# Shaping a nanobody against a tail tube GTA-gp10-like protein

The target is a tail tube GTA-gp10-like protein from Alphaproteobacteria, possibly a single domain of it.

Target sequence: MTGFKLDERIRLPVELALTATSNDPLLLRKQEESARAIGMTGAEIDVARRGFSFDVKTSMAIALALAVCEENRQRALRTGLCARSCAEIEKMAAAFRQSGSRPTAGFT

Starting nanobody: QVQLQESGGGLVQPGGSLRLSCAASGFDIELFNMSWVRQAPGEGREWVSGIYPDDGDTDYADSVKGRFTIARDNVKNTLYLLMDSLKSDDTAVYYCAKHPVFLDEFSLEYIDSWGQGTQVTVSS

Numbering runs sequentially along each chain, without an antibody scheme. The target site includes an N-terminal loop, M1 to K5, and helical residues from R11 to K30 and from R84 to S99. The nanobody faces it with its binding loops, CDR1, CDR2 and CDR3.

All structures and binding effects here are computed predictions, and experiments might show something different. Each variant is built from and compared with the incumbent, the best design so far.

## CDR3 and CDR1 against the helices

What does L103I/D104Y do in CDR3? It outperforms the starting design in silico and becomes the incumbent. Isoleucine rests against target L27, as leucine does. D104 has no steady partner, whereas tyrosine grazes target R11 and E15. Because the substitutions arrive together, this variant cannot assign the credit to either.

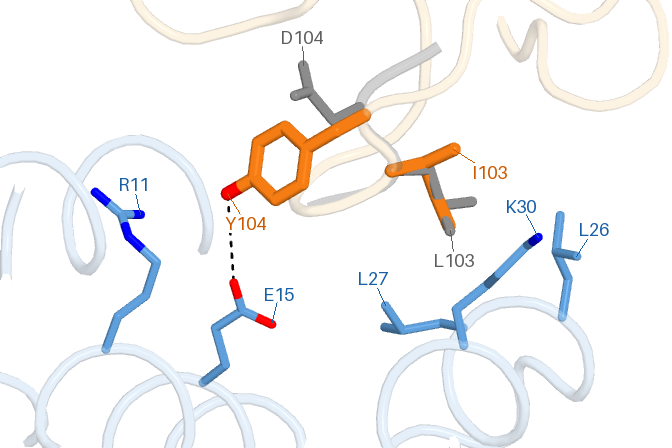
L103I/D104Y, with old side chains in gray, new ones in orange, and target R11, E15, L26, L27 and K30 in blue. Throughout, dashed lines are the polar contacts of just the one model drawn; the text counts only contacts that most of the models share.

How does L31H fare in CDR1? It comes out behind in the prediction. Leucine lies across target K91, A94 and A95, while histidine keeps only A95, and binder D54 loses its salt bridge to K91. A flat, polar ring probably suits this alanine patch less well than an aliphatic side chain.

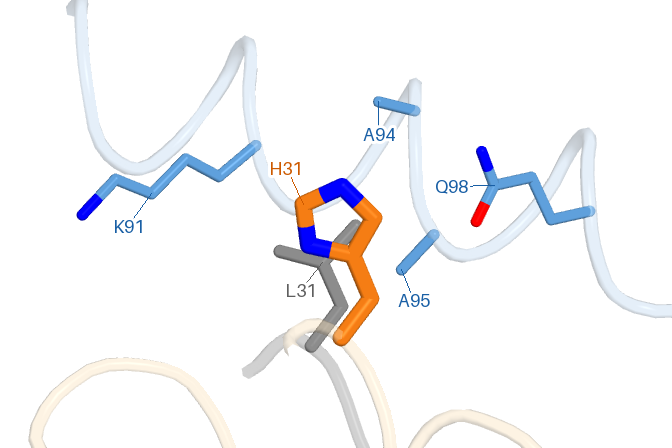
L31H beside target K91, A94, A95 and Q98.

Does Y104R in CDR3 make a difference? Predicted binding is essentially unchanged, so tyrosine stays. Arginine replaces light contact with target R11 and E15 by firmer contact with R11, but brings two positive charges together, and these effects may cancel. Binder D54 again loses its salt bridge to target K91, here without a net cost.

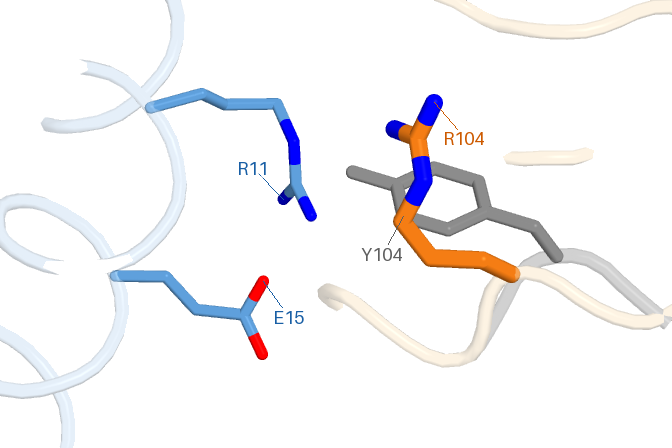
Y104R with target R11 and E15.

What follows from F102V in the same loop? The result is a large predicted loss. Phenylalanine sits among target E15, L18, T19, M92 and F96, touching both helical regions at once. With valine, the nanobody cannot be placed reliably, suggesting that a small branched side chain fails to fill this largely hydrophobic pocket.

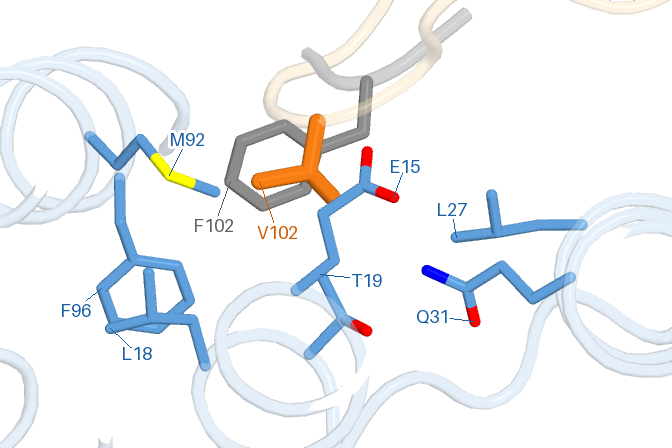
F102V among target E15, L18, T19, M92 and F96.

Next door, what is the effect of I103E? Predicted binding is reduced. Glutamate gives up isoleucine's contact with target L27 for a salt bridge to K30, and binder Y104 gains a hydrogen bond to target R11. These polar bonds apparently do not repay the lost hydrophobic contact, perhaps because charged groups already interact well with water.

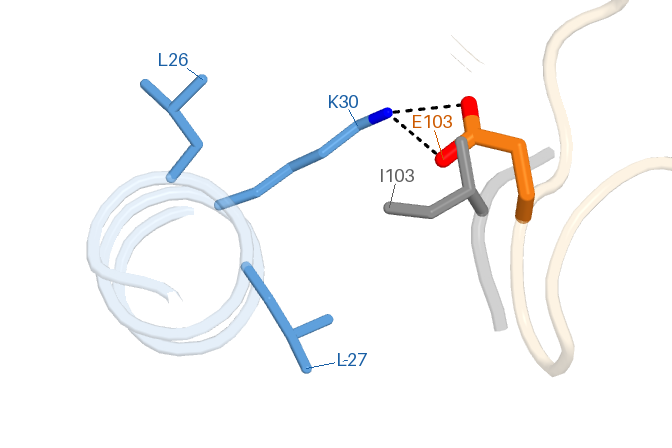
I103E near target L26, L27 and K30.

## Around target K91 and the CDR3 pocket

Where does D54T in CDR2 leave the design? It comes out ahead in the prediction and joins L103I/D104Y in the incumbent. Aspartate forms a salt bridge with target K91 but lies close to the negative E88. Threonine leans against K91 without that charge, and binder E30 takes up a salt bridge to the lysine. Relief of repulsion, with K91 still paired, is a plausible explanation.

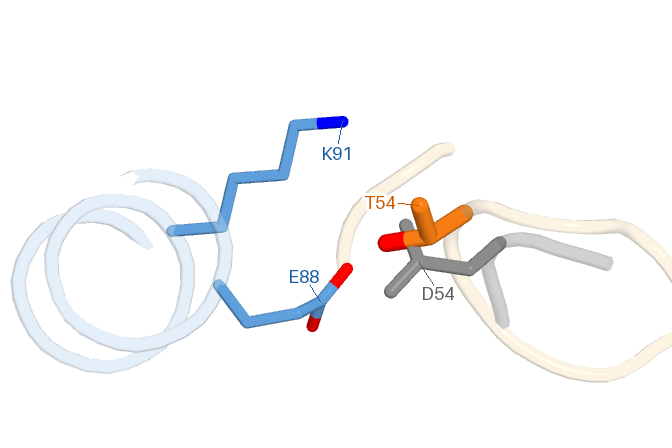
D54T with target E88 and K91.

How does the CDR3 substitution F102L compare? It underperforms in silico by a wide margin. Phenylalanine's seat among target E15, L18, T19, M92 and F96 gives way to a complex with no dependable arrangement. Leucine is hydrophobic and larger than valine, so the pocket seems to need the size or flat shape of the ring as well.

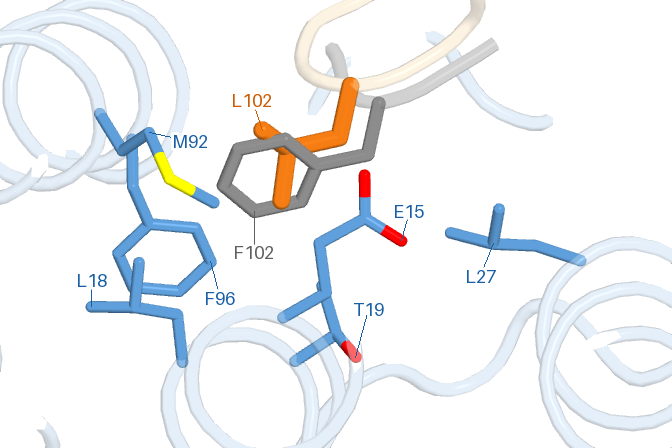
F102L amid target E15, L18, T19, L27, M92 and F96.

What happens with I103G, one position along? Predicted binding is sharply reduced. In this incumbent, isoleucine nestles against target L26, L27 and K30. Glycine offers only a backbone hydrogen bond to K30, and binder E105 loses its salt bridge to that lysine. Removing the side chain sacrifices hydrophobic contact and may also loosen CDR3.

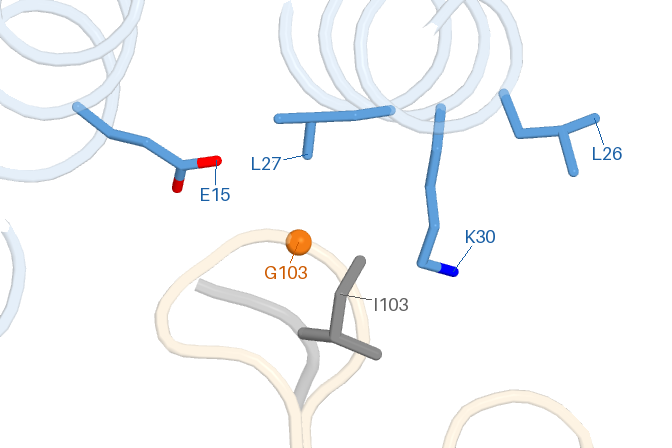
I103G alongside target E15, L26, L27 and K30.

What does L31Q bring to CDR1? It brings a large predicted loss. Glutamine retains leucine's contacts with target K91 and A95 but misses A94, and binder T54 slips off K91. As with histidine, a polar side chain seems poorly matched to this patch, although the modest contact changes do not explain the size of the loss.

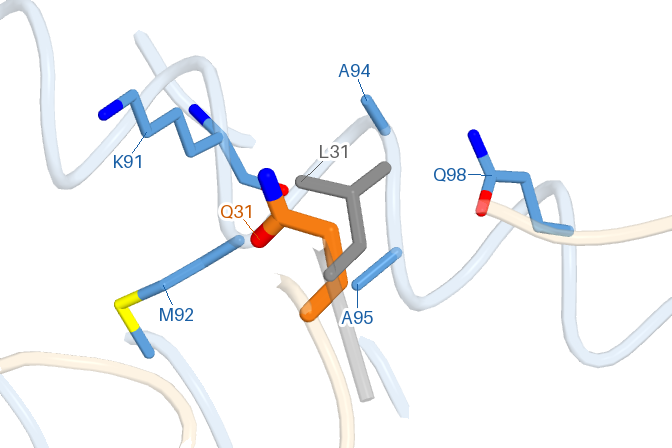
L31Q facing target K91, M92, A94, A95 and Q98.

What if Y104D restores the starting residue in CDR3? The variant comes out behind in the prediction. Tyrosine only brushes target R11 here, aspartate finds no lasting partner, and binder T54 loses contact with target K91. This suggests that tyrosine contributes to the earlier paired gain, though its sparse contacts leave the reason unclear.

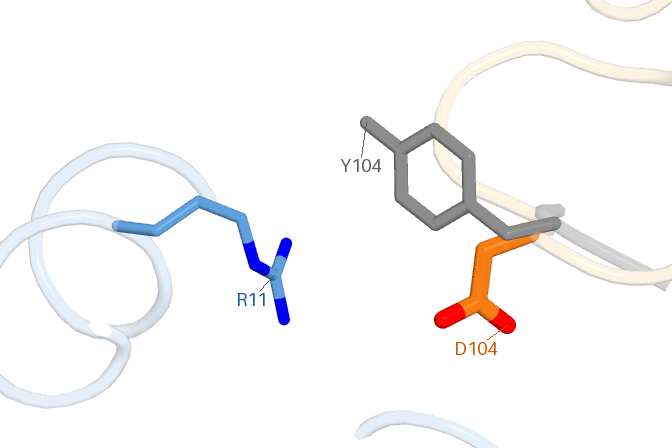
Y104D next to target R11.

## The N-terminal loop and neighboring helical surfaces

Does T54Q in CDR2 shift the balance? The prediction is about level, and threonine is kept. Glutamine exchanges contact with target K91 for glancing contacts with F4, K5, L6, R11 and E88. Similar results from two neutral residues fit the idea that D54T helps by removing a negative charge.

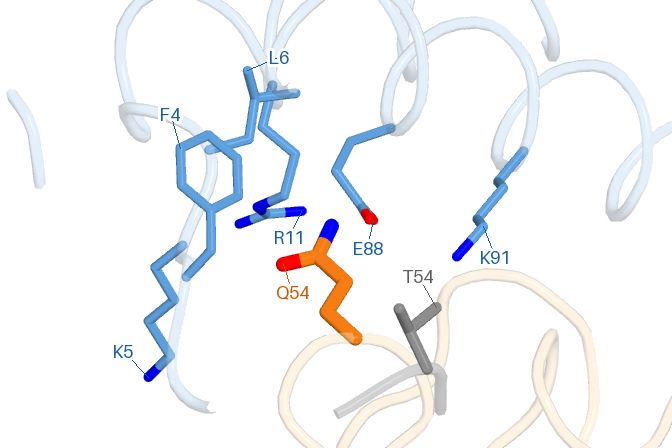
T54Q with target F4, K5, L6, R11, E88 and K91.

What about the adjacent D55G? Predicted binding is about unchanged, so the incumbent keeps D55. Both residues merely skim target G3 and F4. Binder T54 moves from target K91 to E88, forming a hydrogen bond there, while binder E30 loses its salt bridge to K91. The D55 side chain appears to matter little in this incumbent.

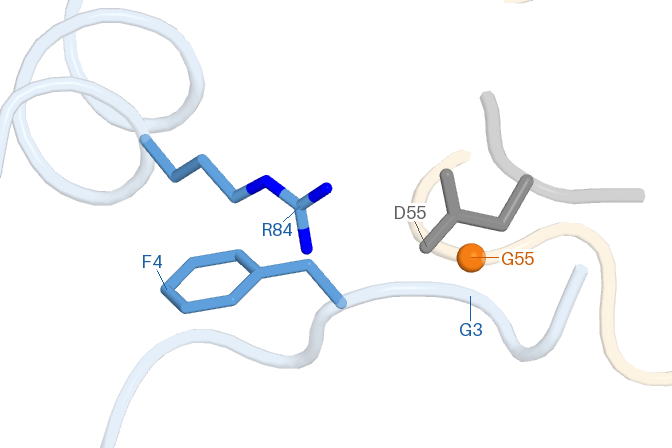
D55G near target G3, F4 and R84.

How does L31F/D55A, spanning CDR1 and CDR2, perform? It underperforms in silico. Phenylalanine keeps leucine's contacts with target K91, A94 and A95 and adds Q98, while alanine settles against G3, which aspartate only grazes. These contacts do not explain the loss. Since position 55 tolerates glycine, the bulky ring is the likelier cause, but neither substitution is tested alone.

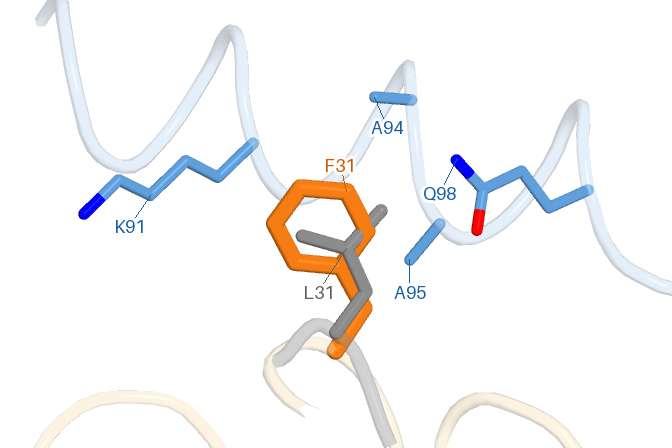
L31F beside target K91, A94, A95 and Q98.

What comes of E105N in CDR3? The outcome is a predicted loss. Glutamate forms a salt bridge with target K30, which the shorter, neutral asparagine hardly reaches. Charge and length probably both count. Compare I103E, where a bridge to the same lysine comes at the price of a hydrophobic contact.

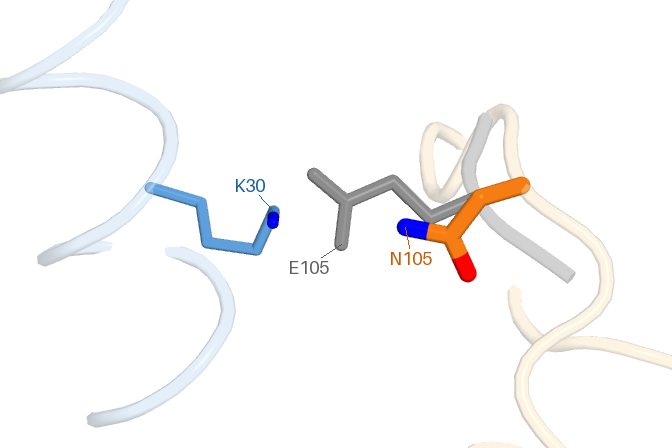
E105N with target K30.

How does the design respond to T54Y in CDR2? Predicted binding is improved, and this variant becomes the incumbent. Tyrosine keeps threonine's contact with target K91 and also lies against F4 and E88. Nearby, binder P53 meets target F4, while binder D57 contacts target T2 and hydrogen bonds to the G3 backbone. The broad ring may link the helix and the N-terminal loop more firmly than flexible glutamine can.

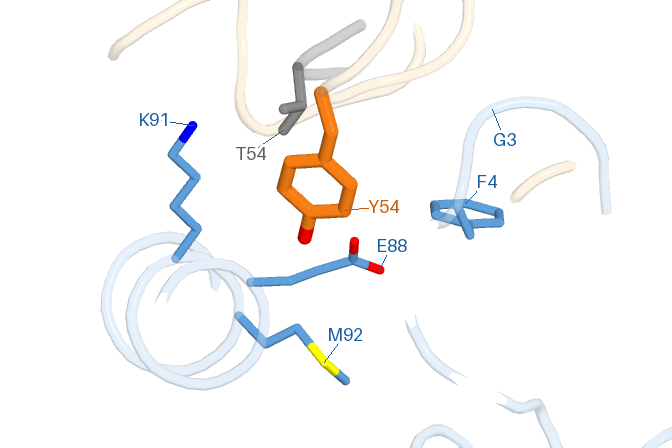
T54Y among target G3, F4, E88, K91 and M92.

## CDR3 at the center of the site

With Y54 in place, what does F102L do? It falls far behind in the prediction. Of phenylalanine's target partners, leucine keeps only E15, losing L18, T19, M92 and F96 while adding a backbone hydrogen bond to Q31. Binder P53 also leaves target F4, and binder D55 loses a salt bridge to target K5. The ring at 102 thus appears to help position the whole nanobody.

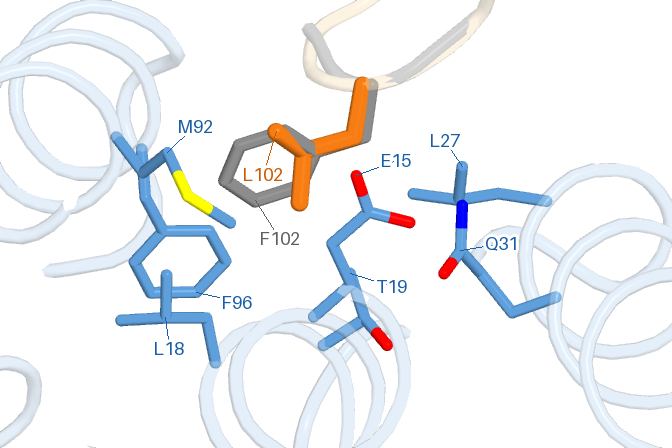
F102L with target E15, L18, T19, Q31, M92 and F96.

And what is the effect of the neighboring V101N? Predicted binding is greatly reduced. Valine fits against target A95 and S99, whereas asparagine leaves the nanobody without a reliable placement. The side chains are similar in size, so the likely problem is burying a polar amide where a branched nonpolar group fits.

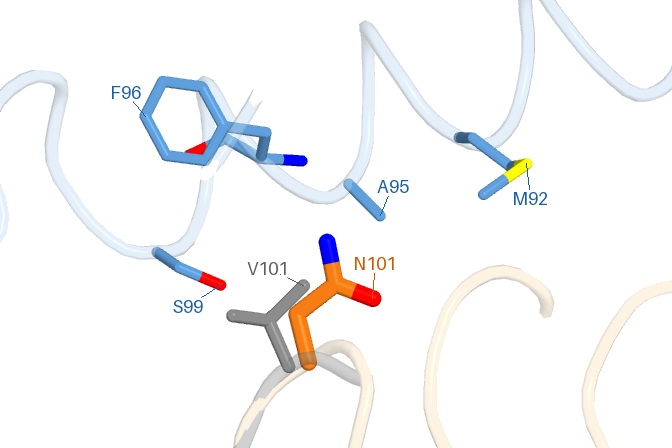
V101N near target M92, A95, F96 and S99.

## The interface as a whole

The best design carries D54Y/L103I/D104Y. It far outperforms the starting nanobody in silico, and its interface is modelled with confidence.

Final sequence: QVQLQESGGGLVQPGGSLRLSCAASGFDIELFNMSWVRQAPGEGREWVSGIYPYDGDTDYADSVKGRFTIARDNVKNTLYLLMDSLKSDDTAVYYCAKHPVFIYEFSLEYIDSWGQGTQVTVSS

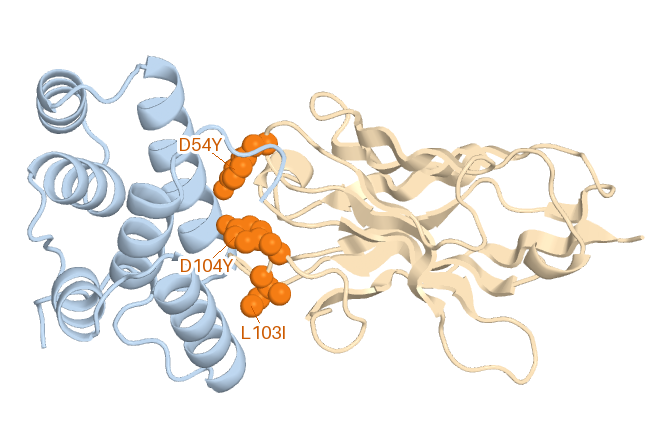
The final complex, with the target in pale blue, the binder in pale orange, and side chains that differ from the start as orange spheres.

The predictions favor a hydrophobic CDR3 core: valine at 101 against target A95 and S99, phenylalanine at 102 in the pocket lined by L18, M92 and F96, and a branched aliphatic residue at 103 against L27. Beside this core, they favor glutamate at 105 to pair with target K30. At 104, tyrosine is preferred over aspartate, with arginine about equal to tyrosine where tried.

In CDR1, the predictions favor leucine at 31 on target A94 and A95. Binder D28 and F32 contact target Q98, and binder E30 pairs with target K91, though no substitution tests these positions. In CDR2, they favor a neutral residue at 54 near target E88, especially a tyrosine that reaches F4.

The changes to avoid, by these predictions, are smaller aliphatic residues at binder position 102, polar ones at 31 or 101, glycine or glutamate at 103, asparagine at 105, and aspartate at 54 or 104. Salt bridges appear useful on this surface when they preserve hydrophobic contact and keep like charges apart.